# Designing a minibinder against mL53

The target is large ribosomal subunit protein mL53, from Eutheria.

Target sequence: MAAALARLGLLSVKQIRVQFCPFEKHVESTRTFLQAVSSEKVRSTNLNCSVIADVRHDGSEPCVDVLFGDGHRLLMRGAHLTAQEMLSAFASHIQARSSESEDKPDAGTGTKRR

Starting minibinder: SNYDRYREFFKKILAVGLGLPVQIEVPDDEFGKDPEGFRALFNRLIDLLIKEGKADRVYEELLKYRNDKNPYVREVALELIEKIEENQ

The predicted pose of the binder on its target:
């Protein structure tokens, strides 16, 4: 569901750090995730979101670390997940924040009675 | 500094090699701990791309740096160009 990210947009996302050793096993899903979130369509939805490829050569396992604007972090270990699983989890977390944004209590429900 | 331009060169070549439009960030502490290790990382990237049949991606980009003013960038670019040509 990589195209779904472009429709959702990255407005709630402050930083995406993708840490991996490009020459090790089990990094393919993490590379694919990085390619999806770094695409021009997805990046254009939030030019202030940092997308960082943290390249290592120490044999460490691949890891995706997403920091949202509200301070929440999503940590995904790419060695244990497919790219589709990681993209789906990321999309779900974005959707959760979009729903919370739309439910602003100050604007929606308490204003009839001051 | 000389390392700032070399680091940007590394980031560009890595991004092109991996097919990414995003800038690649390499932590300063990793770069400062093992600068020769990052030169070796360039070579491993080229080996990987040759194995995957994707060396042409970076070959054309490397040619842009063969006359770079920074001697570290120029030296590495020429080394990697020769490596790709020898494995064609």
């Amino acid at each position: 569901m990589a195209a779904a990210l472009a429709r959702l947009g990255l407005l709630s996302v402050k930083q995406i750090r993708v840490q991996f050793c490009p020459f090790e096993k089990h990094v393919e899903s993490t590379r694919t995730f990085l390619q999806a979130v770094s695409s021009e369509k997805v990046r254009s939805t939030n030019l202030n979101c940092s997308v960082i490829a943290d390249v290592r050569h120490d044999g460490s396992e691949p890891c995706v670390d997403v920091l949202f604007g509200d301070g929440h972090r999503l940590l995904m270990r790419g060695a244990h997940l497919t790219a589709q699983e990681m993209l789906s989890a990321f999309a779900s977390h974005i959707q959760a924040r979009s729903s919370e944004s739309e439910d602003k209590p100050d604007a929606g429900t308490g204003t009839k009675r001051r | 500094s000389n390392y700032d331009r070399y680091r940007e060169f590394f980031k560009k070549i890595l991004a092109v090699g991996l097919g990414l439009p995003v800038q690649i960030e390499v932590p300063d502490d990793e770069f400062g701990k093992d600068p020769e290790g990052f030169r070796a990382l360039f070579n491993r990237l080229i080996d990987l791309l040759i194995k995957e049949g994707k060396a042409d991606r970076v070959y054309e980009e490397l040619l842009k740096y063969r006359n770079d003013k920074n001697p570290y960038v120029r030296e590495v670019a020429l080394e990697l160009i020769e490596k790709i040509e020898e494995n064609q």

All structures here are computed, and calculation rather than measurement decides whether a mutation strengthens, weakens or maintains binding.

## L18H/V22L

What does L18H/V22L do? It is predicted to be harmful. Binder L18, in helix 1, hydrogen-bonds through its backbone to target Q35, while loop residue V22 rests against target S38 and V51. The variant has no reliable pose, so neither mutation can be singled out.

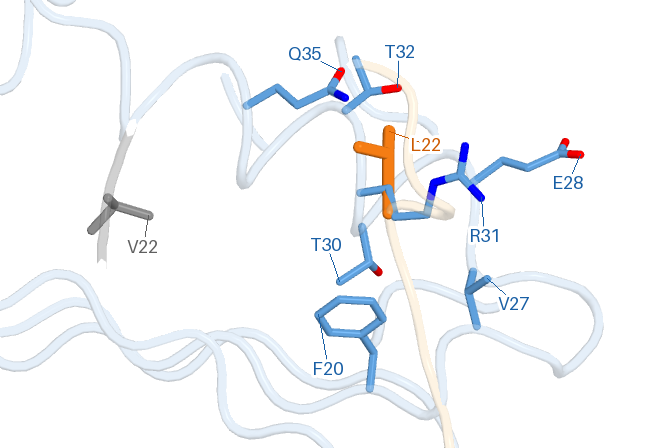
V22L overlaid on the earlier pose near target R31 and Q35, with the old side chain gray, the new one orange and target residues blue. Throughout, dashed lines are the polar contacts of just the one model drawn; the text counts only contacts that most of the models share.

## L18E/A55V

How does L18E/A55V fare? It is a poorer predicted binder. Glutamate puts a charge at the position bonded to target Q35, whereas binder A55, in helix 3, has no stable contact to lose. That makes L18E the likelier cause, though the new pose is uncertain.

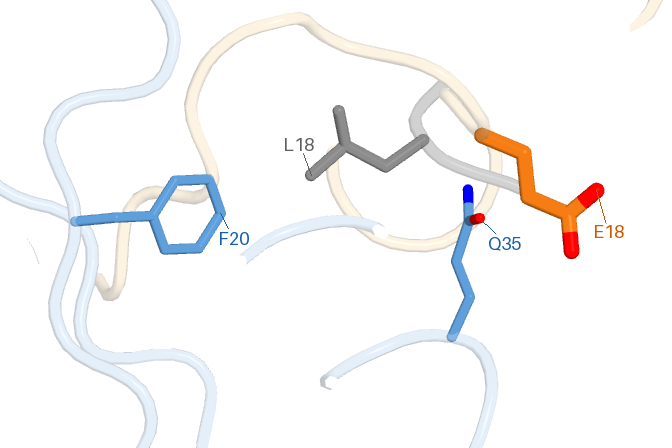
L18E overlaid on the earlier pose, with target F20 and Q35.

## P21H/R44F

What about P21H/R44F? The pair is predicted to destabilize the complex. Binder P21 touches target S38 from the loop, and R44 lies against target F23 from helix 2. Phenylalanine might seem a natural partner for that ring, but no dependable pose emerges to show whether they meet.

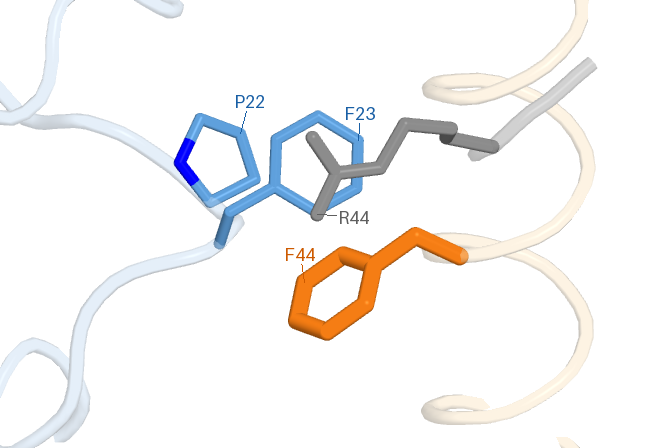
R44F with target P22 and F23.

## I24L/R44V

Does I24L/R44V make a difference? It is predicted to be harmful, and its placement is unresolved. Binder I24, in the loop, only grazes target A53 and V55. Valine at 44 may lack the reach that lets arginine lie along target F23.

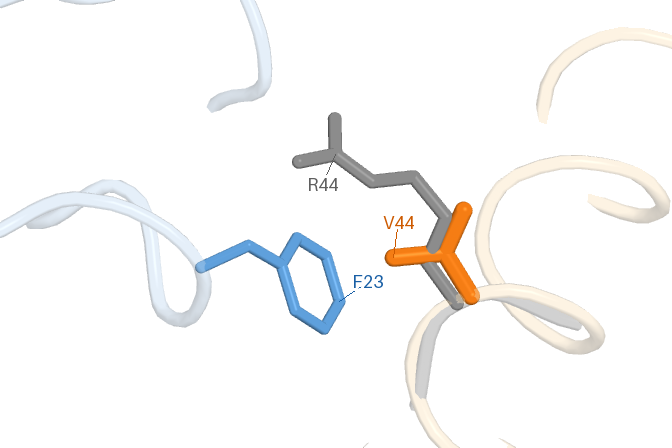
R44V overlaid on the earlier pose, with target F23.

## L18S/E25M

What follows from L18S/E25M? A poorer predicted binder results, without a trustworthy pose. Serine removes most of binder L18's hydrophobic bulk. Methionine neutralizes loop residue E25, which touches target I52 and pairs backbone to backbone with strand residue A53. Either mutation could be responsible.

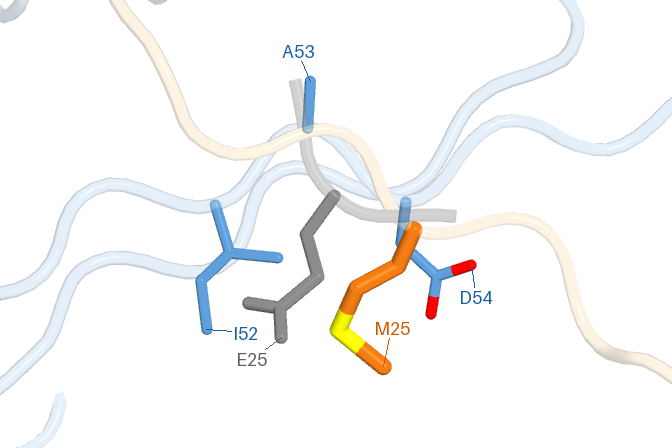
E25M with target I52, A53 and D54.

## E25A/L48F

How does the design take E25A/L48F? The pair is predicted to be harmless, with no advantage, so the starting design remains the incumbent. Binder A25 loses target I52 but keeps the bond to A53, which involves only backbone atoms. In helix 2, F48 retains leucine's contact with target F23 and adds R31, while binder L18 also reaches F23. Gains and losses may cancel.

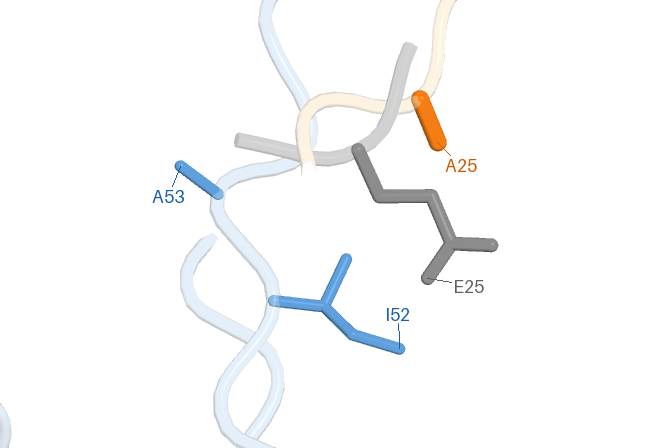
E25A with target I52 and A53.

## E25D

What does E25D do alone? It too is predicted to be harmless, and the incumbent stays. The shorter acid gives up target I52, keeps the A53 bond, and gains a backbone bond to target V55 and a salt bridge to R17. It also approaches the negative charge of target D54, which may offset those gains.

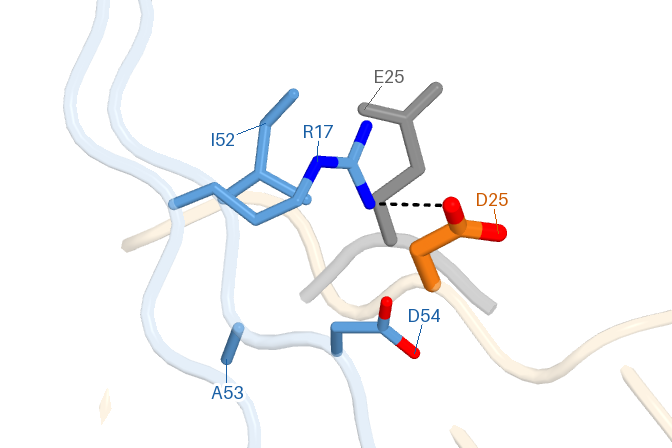
E25D with target R17, I52, A53 and D54.

## L20R/P21I

What happens with L20R/P21I? The complex is predicted to be destabilized, and no clear pose remains. Binder L20 nestles against L34 and Q35 on a target helix, with P21 against S38. Placing a charge beside a leucine could be costly, as could losing proline's restraint on the loop.

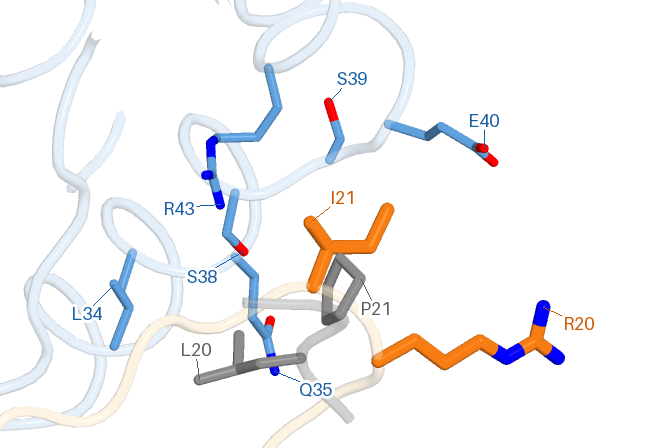
L20R/P21I overlaid on the earlier pose, with target L34, Q35 and S38.

## L14P/F38Y

And L14P/F38Y? This variant is a poorer predicted binder whose position is uncertain. Binder L14 meets target V55 from helix 1, and F38 meets target H57 from helix 2. Proline tends to break helices, making it a stronger suspect than tyrosine's added hydroxyl.

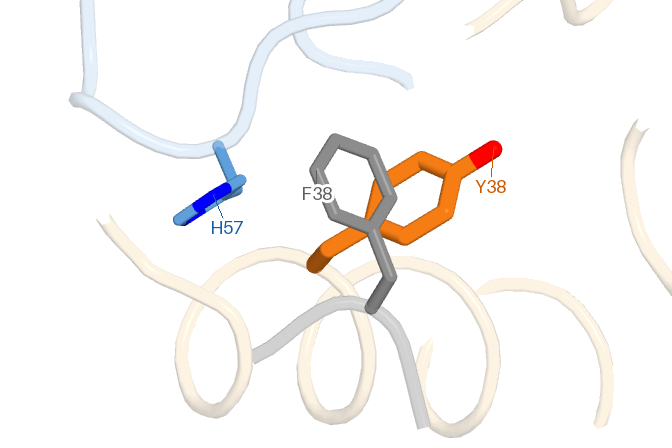
F38Y overlaid on the earlier pose, with target H57.

## K51E/A55V

What comes of K51E/A55V? It is predicted to be helpful and becomes the incumbent. Neither binder position had a consistent contact. Now E51, in helix 2, brushes target K25, V55 still has no steady partner, and binder L18 gains target R31. Reversing the charge near a lysine plausibly helps, although A55V could contribute indirectly.

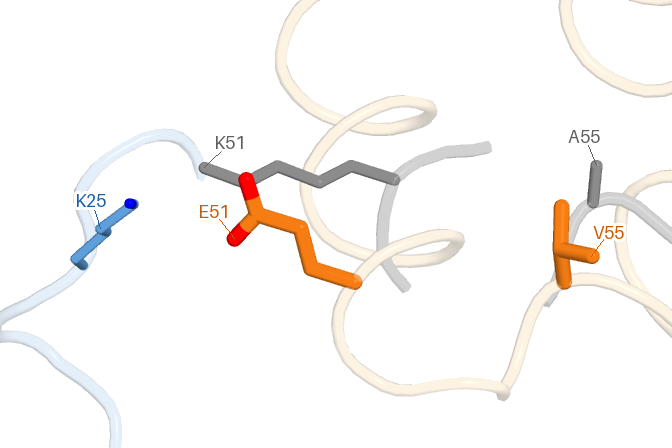
K51E/A55V with target K25.

## L18W/P21A

How does L18W/P21A compare with the incumbent? It is predicted to be harmful. Binder W18 reaches target F20 but loses leucine's contacts with P22 and R31 and the Q35 bond. A21 trades target S38 for a backbone bond to R43. The binder shifts, its L41 gaining target P22 and its L14 leaving target F23, perhaps to accommodate the bulky tryptophan.

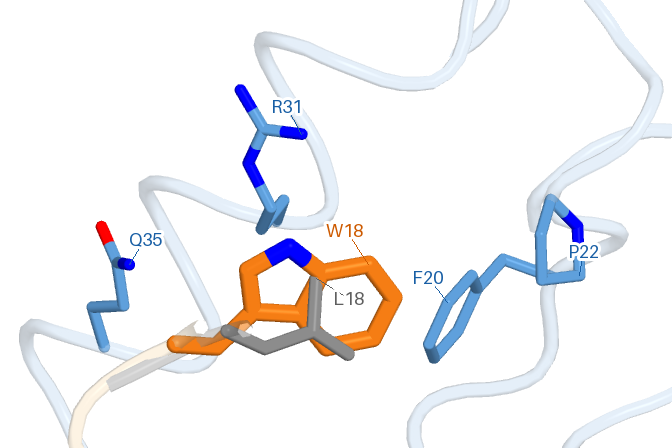
L18W with target F20, P22, R31 and Q35.

## L41V

What is the effect of L41V? This single helix 2 mutation is predicted to destabilize the complex. Valine still touches target F23 and H57, and binder D34 gains H57, but binder L14 loses F23. The shorter side chain may loosen the hydrophobic cluster around that ring, and valine also suits helices less well.

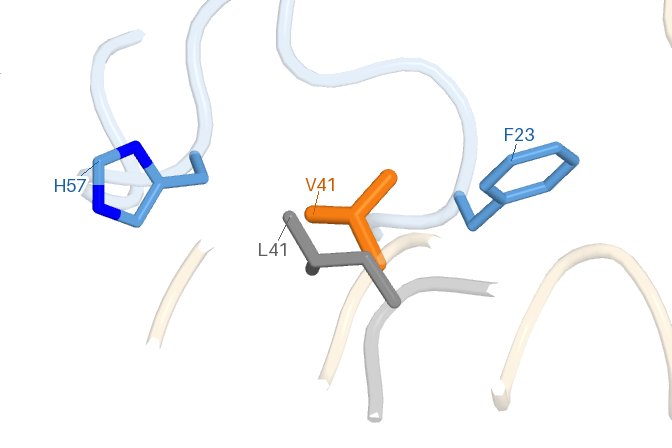
L41V with target F23 and H57.

## E25Y/R44F

Where does E25Y/R44F land? It is a far poorer predicted binder, with no credible pose. Aromatic rings replace binder E25, which touches target I52 and bonds to the backbone of A53 and V55, and binder R44, which lies on target F23. R44F has now appeared in two weaker variants, but never alone.

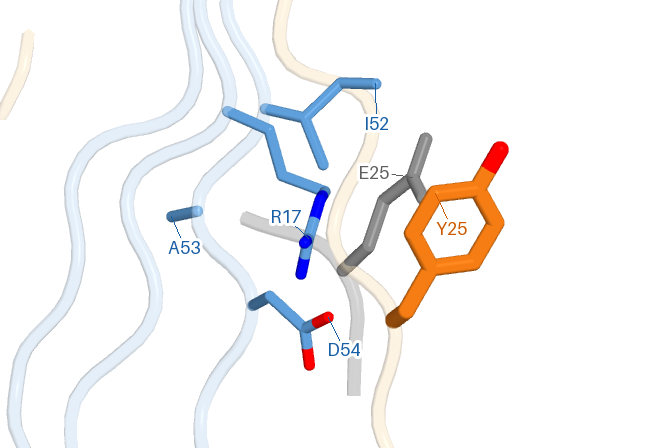
E25Y with target R17, I52, A53 and D54.

## L45I/E51G

What does L45I/E51G bring? It is predicted to be very harmful, leaving the pose undefined. Isoleucine reshapes a binder side chain that presses on target F23, while glycine removes the acid near target K25. Both favor helices less than the residues they replace, so helix 2 itself may suffer.

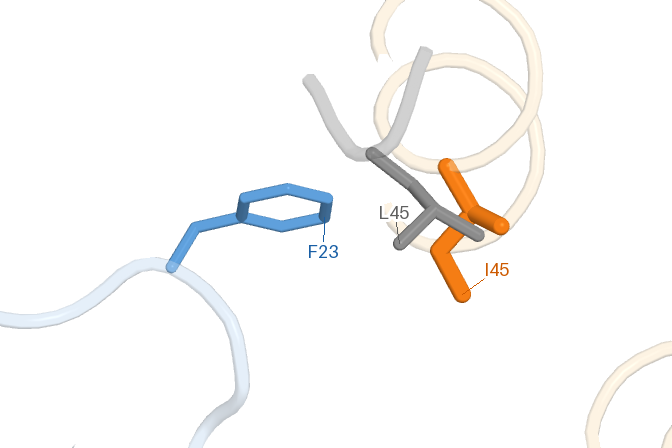
L45I with target F23.

## Q23E/V26I

How do the loop mutations Q23E/V26I perform? Together they are predicted to stabilize the complex, giving a new incumbent. Binder Q23 skimmed target R43, V51, I52 and A53, whereas E23 skims only the oppositely charged R43. The larger I26 adds a light touch on target A53 to that on V55, and binder E25 gains a backbone bond to target V51. Closer pairing with the strand may explain the gain.

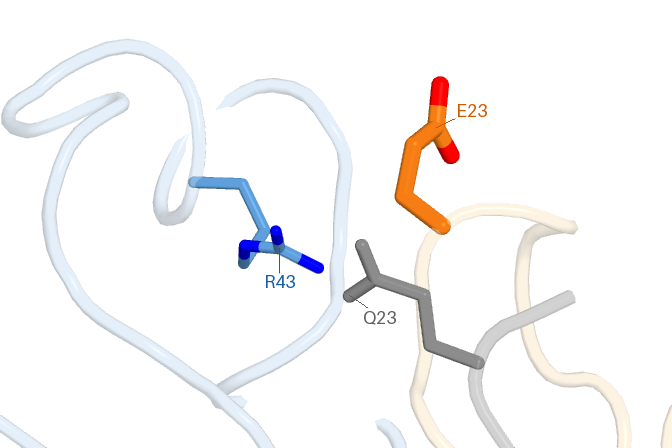
Q23E with target R43, the old binder overlaid on the new pose.

## E25D

What does E25D do in this background? It is predicted to be helpful and joins the incumbent. Binder D25 keeps target I52 and the A53 bond but loses the V51 bond. Binder L14 also leaves target P22, and binder E30 loses a hydrogen bond to target H57. These contacts do not explain the improvement, but the earlier neutral result suggests that context matters.

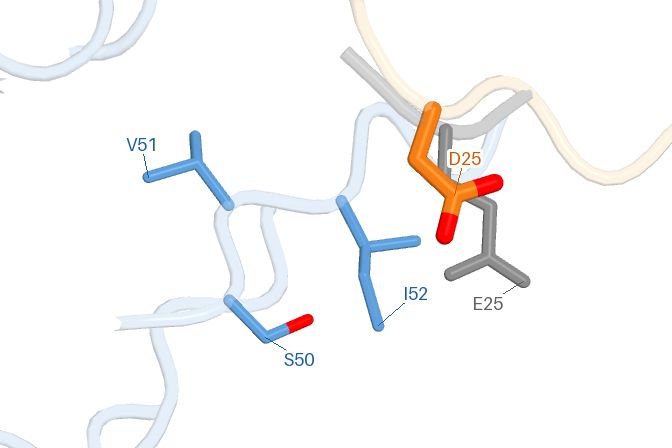
E25D with target S50, V51 and I52.

## I26T/R44L

What about I26T/R44L? The pair is predicted to destabilize the complex severely, and no convincing pose is found. Threonine makes binder position 26 smaller and more polar where it rests on hydrophobic target V55. Leucine shortens and neutralizes position 44, beside target F23. Their effects cannot be separated.

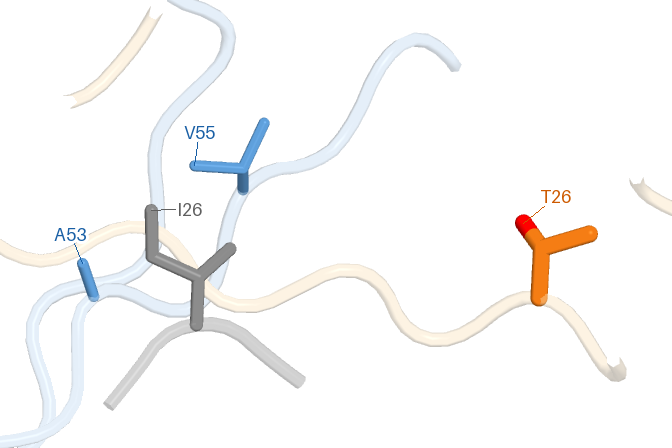
I26T overlaid on the earlier pose, with target A53 and V55.

## L14T/L48A

How does L14T/L48A turn out? It is a much poorer predicted binder. Binder T14 keeps target V55 but loses F23, and A48 gives up all of leucine's contacts, with target F23, E24 and K25. Binder R44 also leaves F23, and binder L18 leaves target F20. Shrinking both leucines apparently dismantles much of the packing around F23.

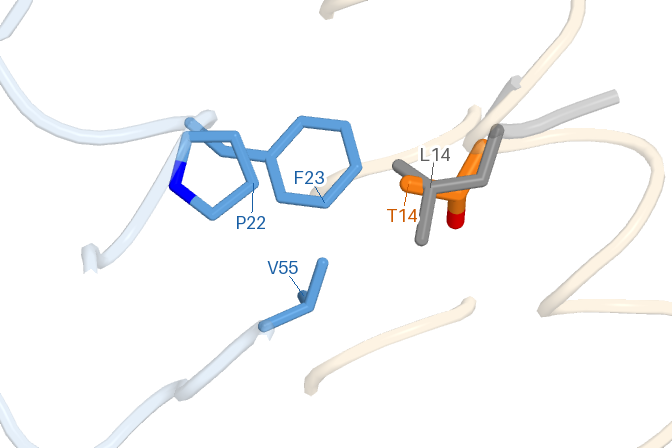
L14T with target P22, F23 and V55.

## What mL53 wants from a binder

The best design carries Q23E/E25D/V26I/K51E/A55V. It is a far better predicted binder than the start, with a confidently modelled interface.

Final sequence: SNYDRYREFFKKILAVGLGLPVEIDIPDDEFGKDPEGFRALFNRLIDLLIEEGKVDRVYEELLKYRNDKNPYVREVALELIEKIEENQ

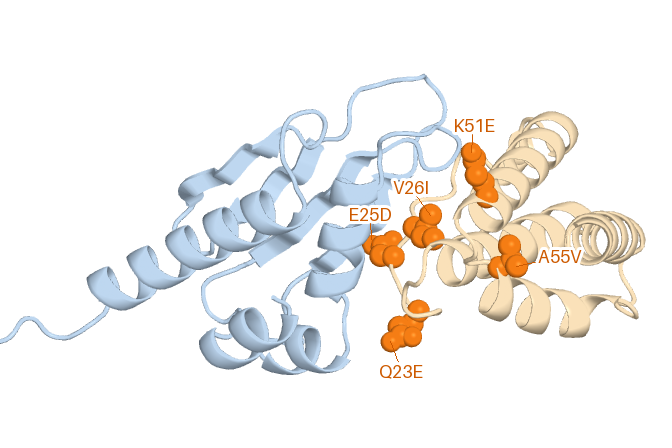
The final complex, with the target pale blue, the binder pale orange and the mutated side chains as orange spheres.

The predictions favor generous hydrophobic packing around target F23, supplied by binder L14, L41, F42, L45, L48 and the long arm of R44. Leucine at 41 has the most direct support, and phenylalanine at 48 is tolerated alongside E25A. Nearby, binder F38 and L41 meet target H57, while L18, L20 and P21 cover the target helix from R31 to S38.

Along the target strand, the models favor backbone pairing between binder 25 and target A53, preferably with aspartate once E23 and I26 are present. Binder I24, I26 and P27 provide nonpolar partners for target V51, V55 and I52, respectively. Acids suit the basic rim: in the final model, binder E51 forms a salt bridge with target K25, and binder E52 with target R31.

The predictions argue against shrinking the side chains around target F23 or putting proline or glycine into the contacting helices. Every variant replacing binder L18, P21 or R44 is also a poorer predicted binder, though each carries a second mutation that may share the blame.